Scientist: The site on this Pseudomonadaceae lipoprotein, a SmpA/OmlA domain-containing protein, is mostly β-strands, with small polar side chains mixed among greasy ones. How does a helical minibinder cover the nonpolar patches without leaving polar groups stranded?

The target is: MNKICVIAAALLLSACATTGGRPISQQQVEAIKPGQTTRDDLLSAFGKPLVQSKNSDGTEVLGWGYAKVGFAGSSYENQSISVIFGQDGKVVSYTTSQTANPY

Our 80-residue starting binder is: SSLKRIYRRLMRAFARRDYEAFKRLLKEALEEVEKRDNELLKNILRSAIKFFEENPDEDDGRVIAYAGFVINFLKNEDNQ

Predicted starting complex, target first:
């Protein structure tokens, strides 16, 4: 990418919202099948988790997130998913959450 | 609830990129959660406090995504 394209991309990012993480699509969430979907499946789909917690009973929680903060803090949006895996490495349950607007 | 007030203040601080306020509020959230029986949330908050202390005032995507995740996790706890 030449210097002009890099400079233009940087200027566009400065004028646009700042984001973090990977967006979590509804299609990806709907594809999760408790009892079937595995830990490795979700690592492939969502990438490196933000949170990993392993309980003494062998269950594990992985969490992923995406956030977008508007220009100069004008807006706020986030998506998250927390997934509980059983001892067999398969999804037991999951919780999604979305928040829009800063207040 | 006190937890609702805390995560709403976290959202406001995060949106303004006021990371000093955000870090103080995380510690307030941990103090509130210490009164509850939710070890997962306690561990998430302890890890978040360490993360933001190690990455202070960074305008980078990992910090933003982590902040959003913590806010949502607190919101989910309050809604139960």
């Amino acid at each position: 990418m030449n210097k002009i394209c890099v400079i233009a991309a940087a200027l566009l990012l400065s004028a646009c919202a700042t984001t973090g993480g990977r967006p979590i699509s509804q299609q990806q969430v709907e594809a999760i099948k408790p009892g079937q979907t595995t830990r490795d499946d979700l690592l492939s789909a969502f990438g490196k988790p933000l949170v990993q917690s392993k309980n003494s009973d062998g269950t594990e929680v992985l969490g992923w997130g995406y956030a977008k903060v508007g220009f100069a803090g004008s807006s706020y949006e986030n998506q998250s998913i927390s997934v509980i895996f059983g001892q067999d490495g398969k999804v037991v349950s999951y919780t999604t959450s979305q928040t829009a607007n800063p207040y | 609830s006190s937890l609702k007030r805390i995560y709403r203040r976290l959202m406001r601080a995060f949106a303004r990129r006021d990371y000093e306020a955000f870090k103080r509020l995380l510690k307030e959230a941990l103090e509130e959660v210490e009164k509850r029986d939710n070890e997962l949330l306690k561990n998430i908050l302890r890890s978040a406090i360490k993360f933001f202390e190690e990455n202070p005032d960074e305008d980078d995507g990992r910090v933003i995504a982590y902040a959003g995740f913590v806010i949502n996790f607190l919101k989910n706890e309050d809604n139960q």

Colleague: We can compare each mutant with the parent sequence, meaning the best design so far. Every structure here, and every verdict on binding, is computed rather than measured.

Scientist: Start with M11F+F69A. Binder M11, in helix 1, lies against target Y76, T99 and P102, while F69, in helix 4, covers target V51, G63 and S80.

Colleague: That mutant is predicted to bind worse, and has no reliable placement on the target. Alanine probably leaves a hollow over the strands, or phenylalanine crowds position 11; either could be responsible.

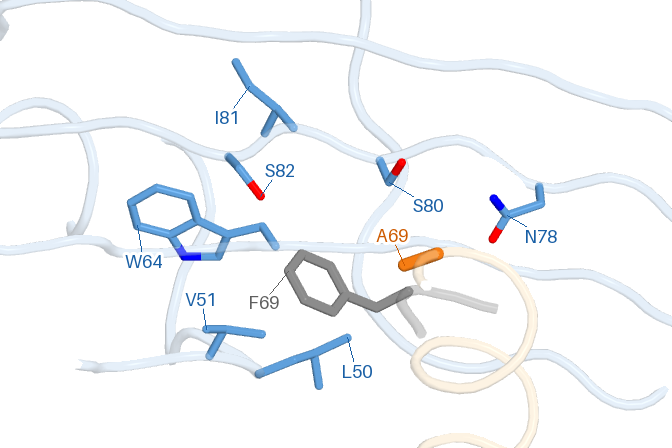
F69A near target V51, W64 and S80, with the old side chain gray, the new one orange and target residues blue. Only one of the repeated predictions is pictured each time, with dashes for its possible hydrogen bonds; a bond that most other predictions lack is treated as absent in the text.

Scientist: What about M11V+A15L? The methionine has those same partners, and A15, a turn along, only grazes target V69 and G73.

Colleague: Predicted binding is better, so this becomes the parent sequence. V11 meets target P102 and Y103, L15 meets Y76 and Y103, and binder Y7 gains a hydrogen bond to the P102 backbone. Together the swaps seem to fit nonpolar side chains among the target's rings.

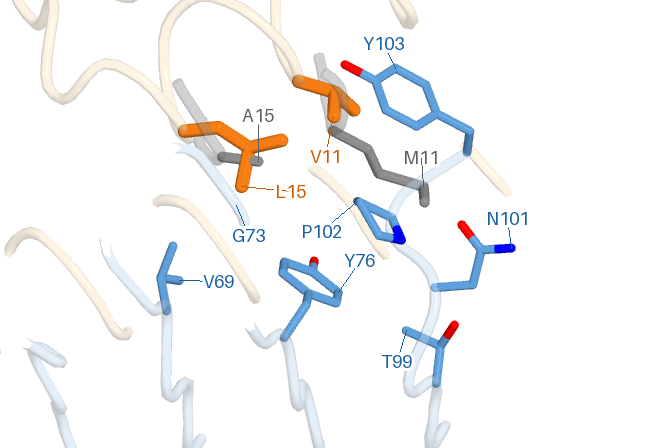
A15L and M11V beside target Y76, P102 and Y103.

Scientist: Next is V11F+G61L. V11 rests on target P102 and Y103; G61, in helix 4, skims target T19, G20 and G21.

Colleague: It is predicted to bind worse, with no dependable bound arrangement. Both swaps add bulk where room may be short. Phenylalanine at 11 is again suspect, but again has company.

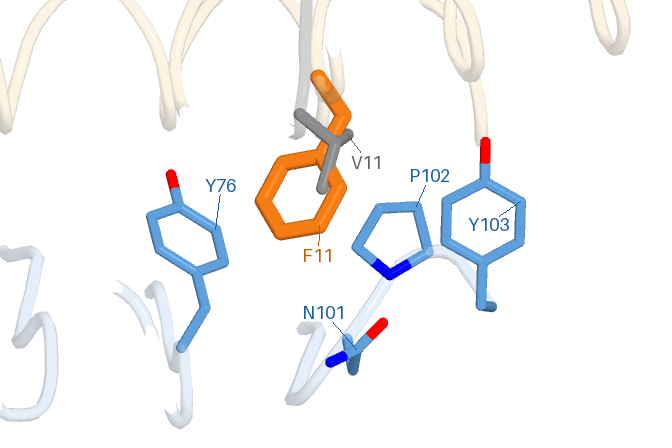
V11F with target Y76, P102 and Y103.

Scientist: And Y7E+R17D? Y7 has its bond to target P102, and R17, in a binder loop, hydrogen-bonds to target T18 and the V69 backbone.

Colleague: The prediction is for worse binding, and the complex is too uncertain to read. Carboxylates cannot donate hydrogen bonds as the old side chains can, and their charge may be costly beside nonpolar surface.

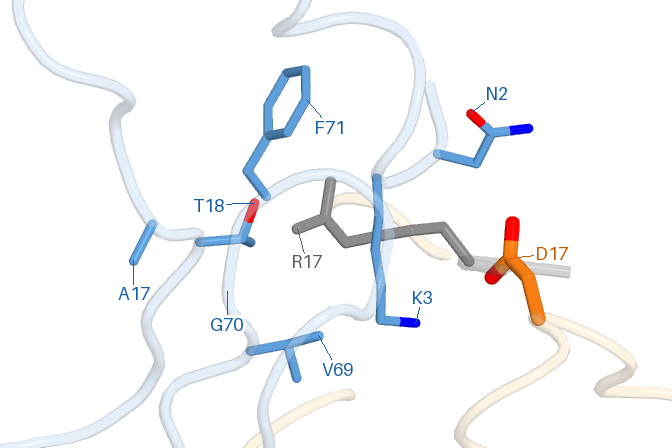
R17D near target T18, V69 and F71.

Scientist: What does L40T do? In the parent sequence, this helix 3 leucine has no lasting target contact.

Colleague: This mutant is predicted to bind far better, and we carry it forward. T40 hydrogen-bonds to target N55 and touches V61, while binder E39 gains bonds to target S56. Threonine offers a hydroxyl and a methyl, which apparently suits this half-polar edge of the sheet.

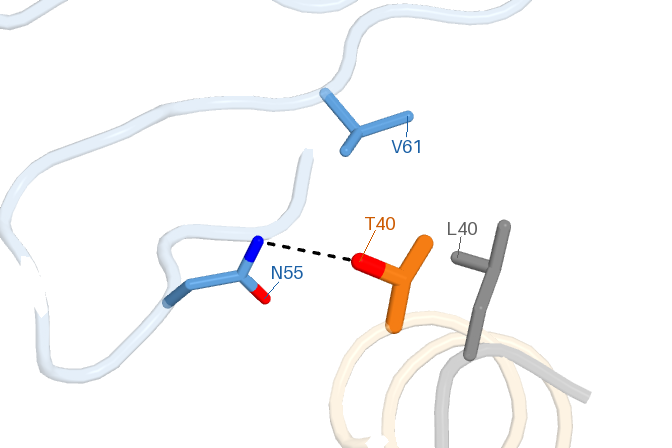
L40T beside target N55 and V61.

Scientist: Consider L15N+G68I. L15 nestles among target Y76, P102 and Y103, and the backbone of G68, in helix 4, bonds to target N78.

Colleague: Worse binding is predicted. N15 bonds to target Y103 but leaves the other rings. I68 presses against target A67 and N78, while binder F14, I64 and A65 lose contacts. Lost nonpolar cover and a helix wedged outward are both plausible causes.

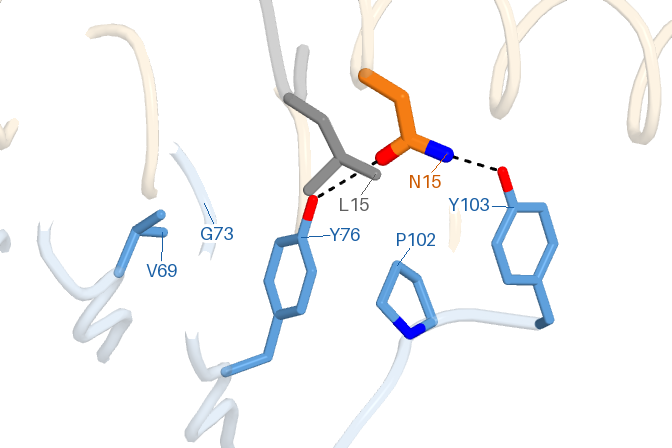
L15N among target Y76, P102 and Y103.

Scientist: Then L15V+N72D? Besides that leucine, it changes helix 4's N72, which bonds to target N78 and S80 and lies against S97.

Colleague: It too is predicted to bind worse. V15 reaches only target Y76. D72 keeps bonds to target N78 and S80 and adds T99, but loses the N78 backbone. Valine may be too short, or burying a charge may cost more than the bonds repay.

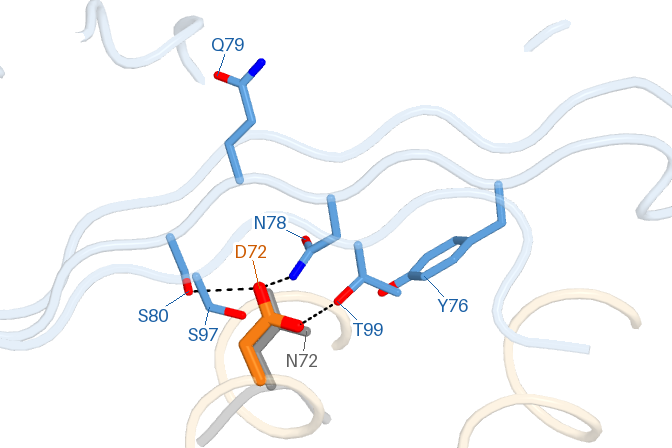
N72D with target N78, S80, S97 and T99.

Scientist: How about R17I+I64S? R17 holds target T18 and V69 by hydrogen bonds, and I64, in helix 4, covers target T18 and A67.

Colleague: Predicted binding gets worse. I17 finds no regular partner, S64 hardly reaches target A67, and binder A65 leaves target L50. Serine is probably too small and polar for this patch, though the swap at 17 may contribute.

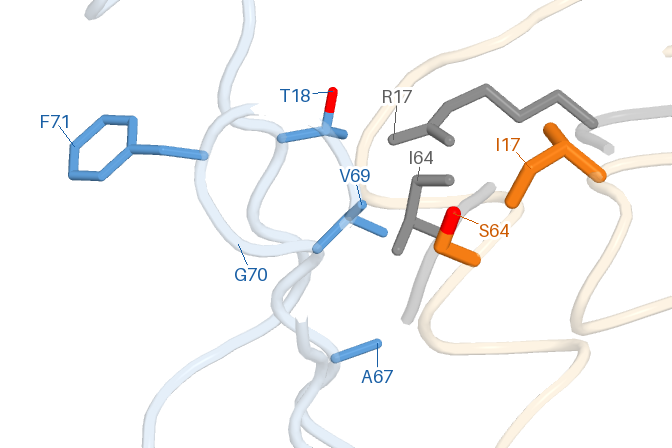
I64S and R17I near target T18, A67 and V69.

Scientist: Now A65G+F73D, both in helix 4. A65 sits against target G20 and L50, and F73 against target S82.

Colleague: That is predicted to bind far worse, with no trustworthy docking. Glycine removes a contacting methyl and tends to loosen helices, while aspartate replaces a ring with a charge. Either could unsettle this central helix.

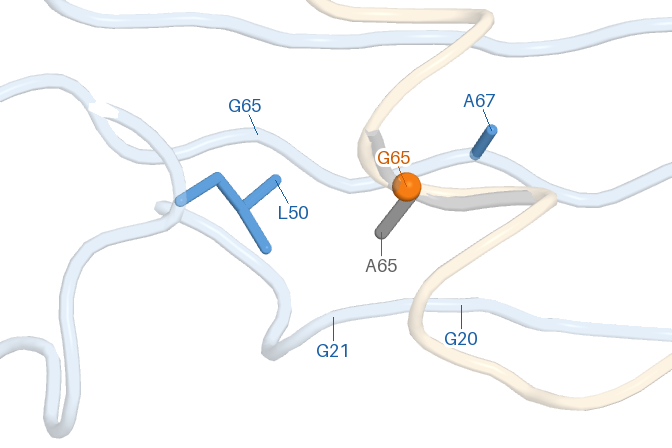
A65G near target G20, L50 and A67.

Scientist: And N76W alone? Binder N76, late in helix 4, touches target T95.

Colleague: Far worse binding is predicted here as well. W76 still touches T95, but binder Y7 loses its bond to target P102, V11 leaves Y103, and F69 trades S82 for L50 and W64. The large ring seems to shift the whole binder.

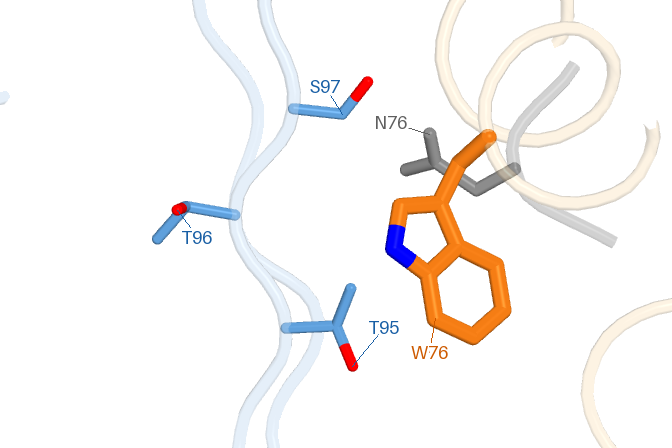
N76W beside target T95, T96 and S97.

Scientist: What happens with N43Q+K75L? N43, in helix 3, bonds to target N55; K75, in helix 4, just brushes target T99 and Y103.

Colleague: The mutant is predicted to bind far worse. Q43 bonds to target S53 instead, L75 only grazes T99, and binder E39 loses its hold on target N55 and S56. The longer amide may disturb that polar edge, but the lysine's removal could matter too.

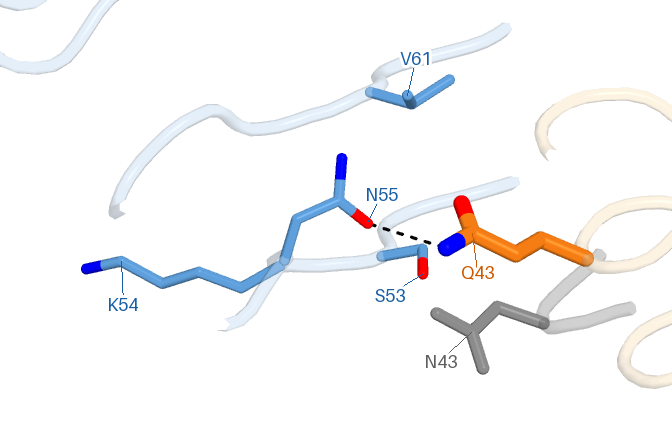
N43Q with target S53, N55 and V61.

Scientist: Take R17Q+I64V. The arginine still bonds to target T18 and V69, and the isoleucine covers T18 and A67.

Colleague: This pair is predicted to bind better and gives the new parent sequence. Q17 touches T18 and V69 only lightly, V64 keeps both partners, and binder N76 gains a bond to target S97. Arginine's bonds are evidently dispensable here. Valine may fit more snugly, though neither swap is isolated.

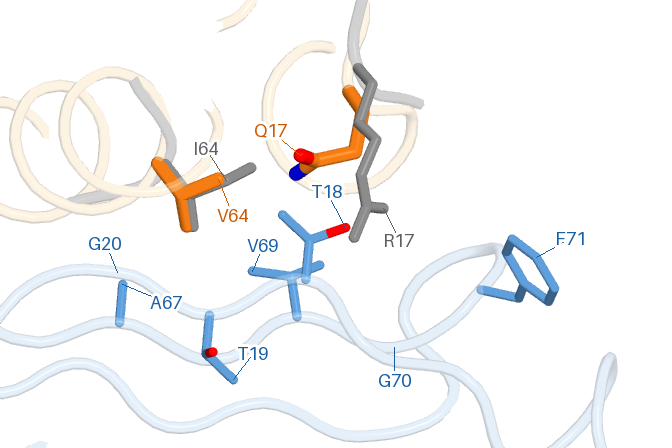
I64V and R17Q near target T18, A67 and V69.

Scientist: What about F73Y, where the binder's ring lies on target S82?

Colleague: Predicted binding is about the same, so the parent sequence stays. Y73 keeps that contact, and binder K75 gains a bond to the target N101 backbone while N76 leaves T95. The extra hydroxyl appears merely tolerated.

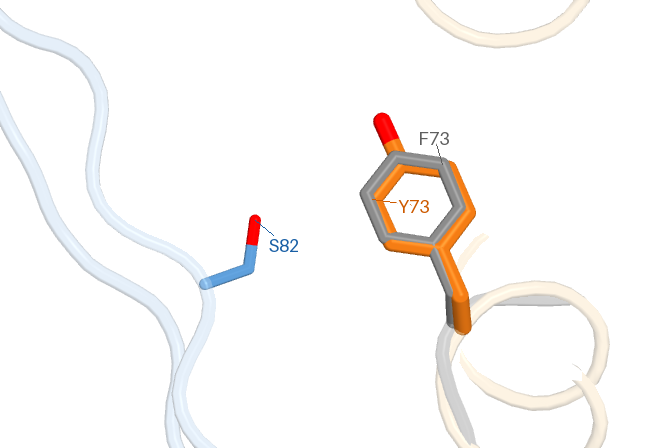
F73Y beside target S82.

Scientist: Next, F14M+V64A. F14, in helix 1, spans target V69 and Y76, and V64 covers target T18 and A67.

Colleague: It is predicted to bind worse. M14 keeps only Y76, and A64 loses both partners, its backbone bonding to target Y76 instead. Helix 1 also loses contacts with target P102 and Y103. The smaller side chains probably leave this nonpolar patch underfilled.

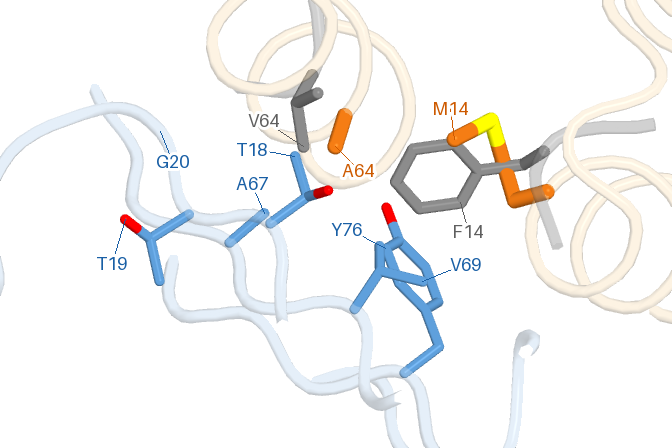
V64A and F14M with target T18, A67, V69 and Y76.

Scientist: And S47E+F51Y+I71V? In helix 3, S47 grazes target Q52 and F51 has no settled partner. I71, in helix 4, skims target Y76 and N78.

Colleague: There is little change in predicted binding, and the swaps are not kept. Neither E47 nor Y51 engages the target steadily, and V71 just brushes N78. These positions look peripheral.

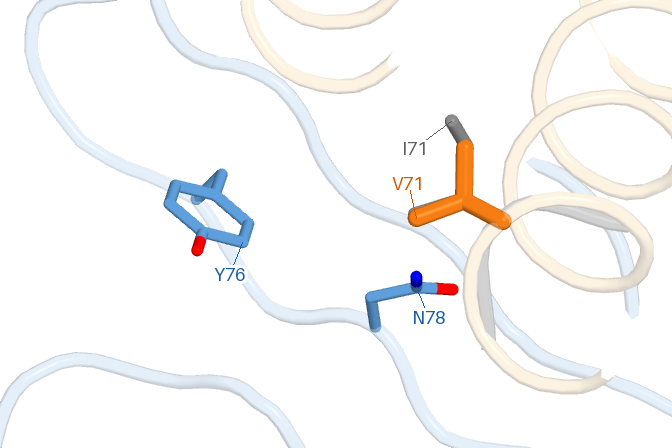
I71V near target Y76 and N78.

Scientist: Then Y7F+S47D+Y66G? Y7 bonds to the target P102 backbone, S47 grazes Q52, and Y66, in helix 4, covers target L50 and V51.

Colleague: This is predicted to bind about as well as the parent sequence, which stays. F7 loses the bond and G66 scarcely meets L50, but D47 lies against target V51 and bonds to the Q52 backbone. Gains may offset losses, or neither tyrosine matters much.

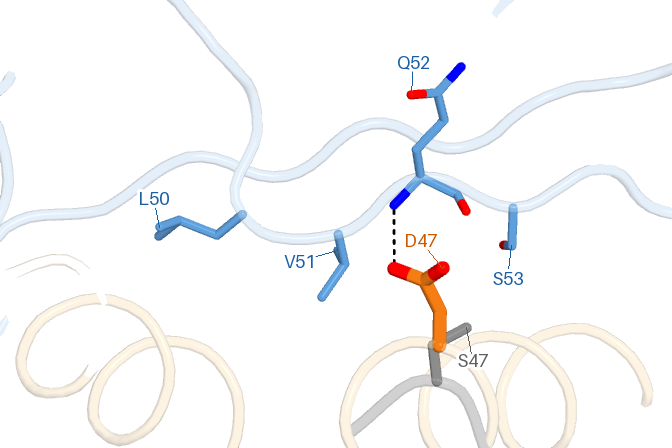
S47D with target V51, Q52 and S53.

Scientist: How does K27E+Y66V+F73Y fare? K27, in helix 2, has no consistent target contact, Y66 covers target L50 and V51, and F73 touches S82.

Colleague: Better binding is predicted, making this the parent sequence. E27 stays clear of the target, V66 keeps L50, and Y73 only skims S82. Binder N43 switches its bond from target N55 to S53, and T40 regains V61. F73Y alone is neutral, which points toward the other swaps or the combination, but the contacts give no clear explanation.

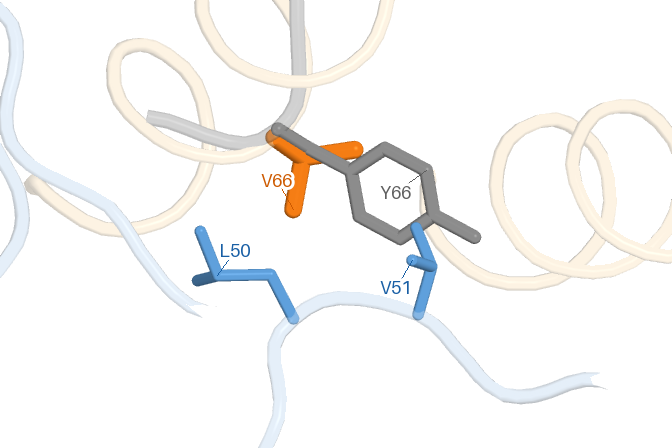
Y66V beside target L50 and V51.

Scientist: What about I44V+E58H? I44, in helix 3, rests on target V51 and S53, while E58, in a loop, has no regular partner.

Colleague: Predicted binding is essentially unchanged, so neither swap is kept. V44 touches the strand more lightly, H58 stays unengaged, and binder N43 returns to target N55. This edge seems able to rearrange at little cost.

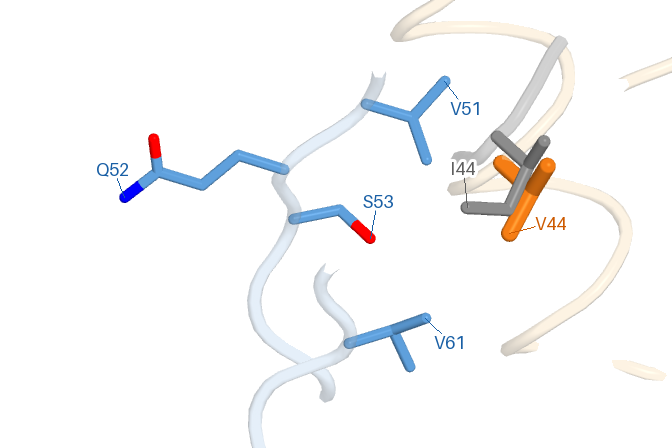
I44V near target V51, S53 and V61.

Scientist: Which design comes out best overall?

Colleague: The one carrying M11V+A15L+L40T+R17Q+I64V+K27E+Y66V+F73Y. It is predicted to bind far better than the start, with a confidently modelled interface.

Its sequence is: SSLKRIYRRLVRAFLRQDYEAFKRLLEEALEEVEKRDNETLKNILRSAIKFFEENPDEDDGRVVAVAGFVINYLKNEDNQ

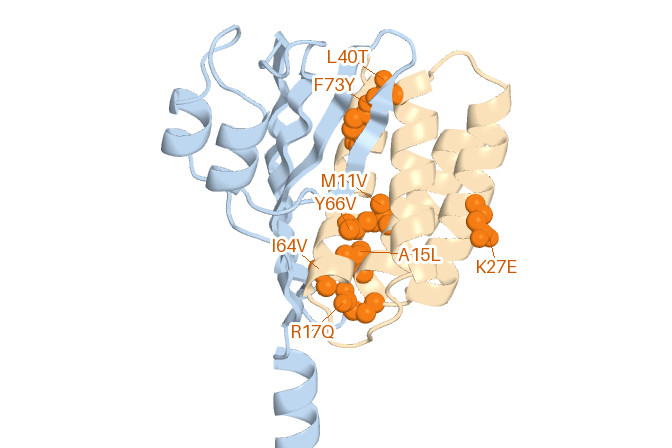
The whole final complex, with the target pale blue, the binder pale orange and the side chains that differ from the start as orange spheres.

Scientist: So what does this target want from a binder?

Colleague: The predictions favor a close, mostly nonpolar fit bordered by hydrogen bonds. In helix 1, that means compact V11 and the larger F14 and L15 against target V69, Y76, P102 and Y103. In helix 4, V64, A65 and V66 cover target T18, G20, L50 and A67, and the F69 ring lies across V51, G63 and S80. Tiny G68 leaves room beside target N78, while neutral N72 bonds to N78, S80 and T99. Helix 3 needs polar groups, with E39, T40 and N43 addressing target S53, N55 and S56; threonine at 40 is the clearest single gain.

They disfavor tryptophan at binder position 76. More tentatively, since these swaps come in pairs, avoid bulk at 11, 61 and 68, shrinking 14, 15, 65 or 69, going below valine at 64, combining N43Q with K75L, and acids at 7, 17, 72 or 73.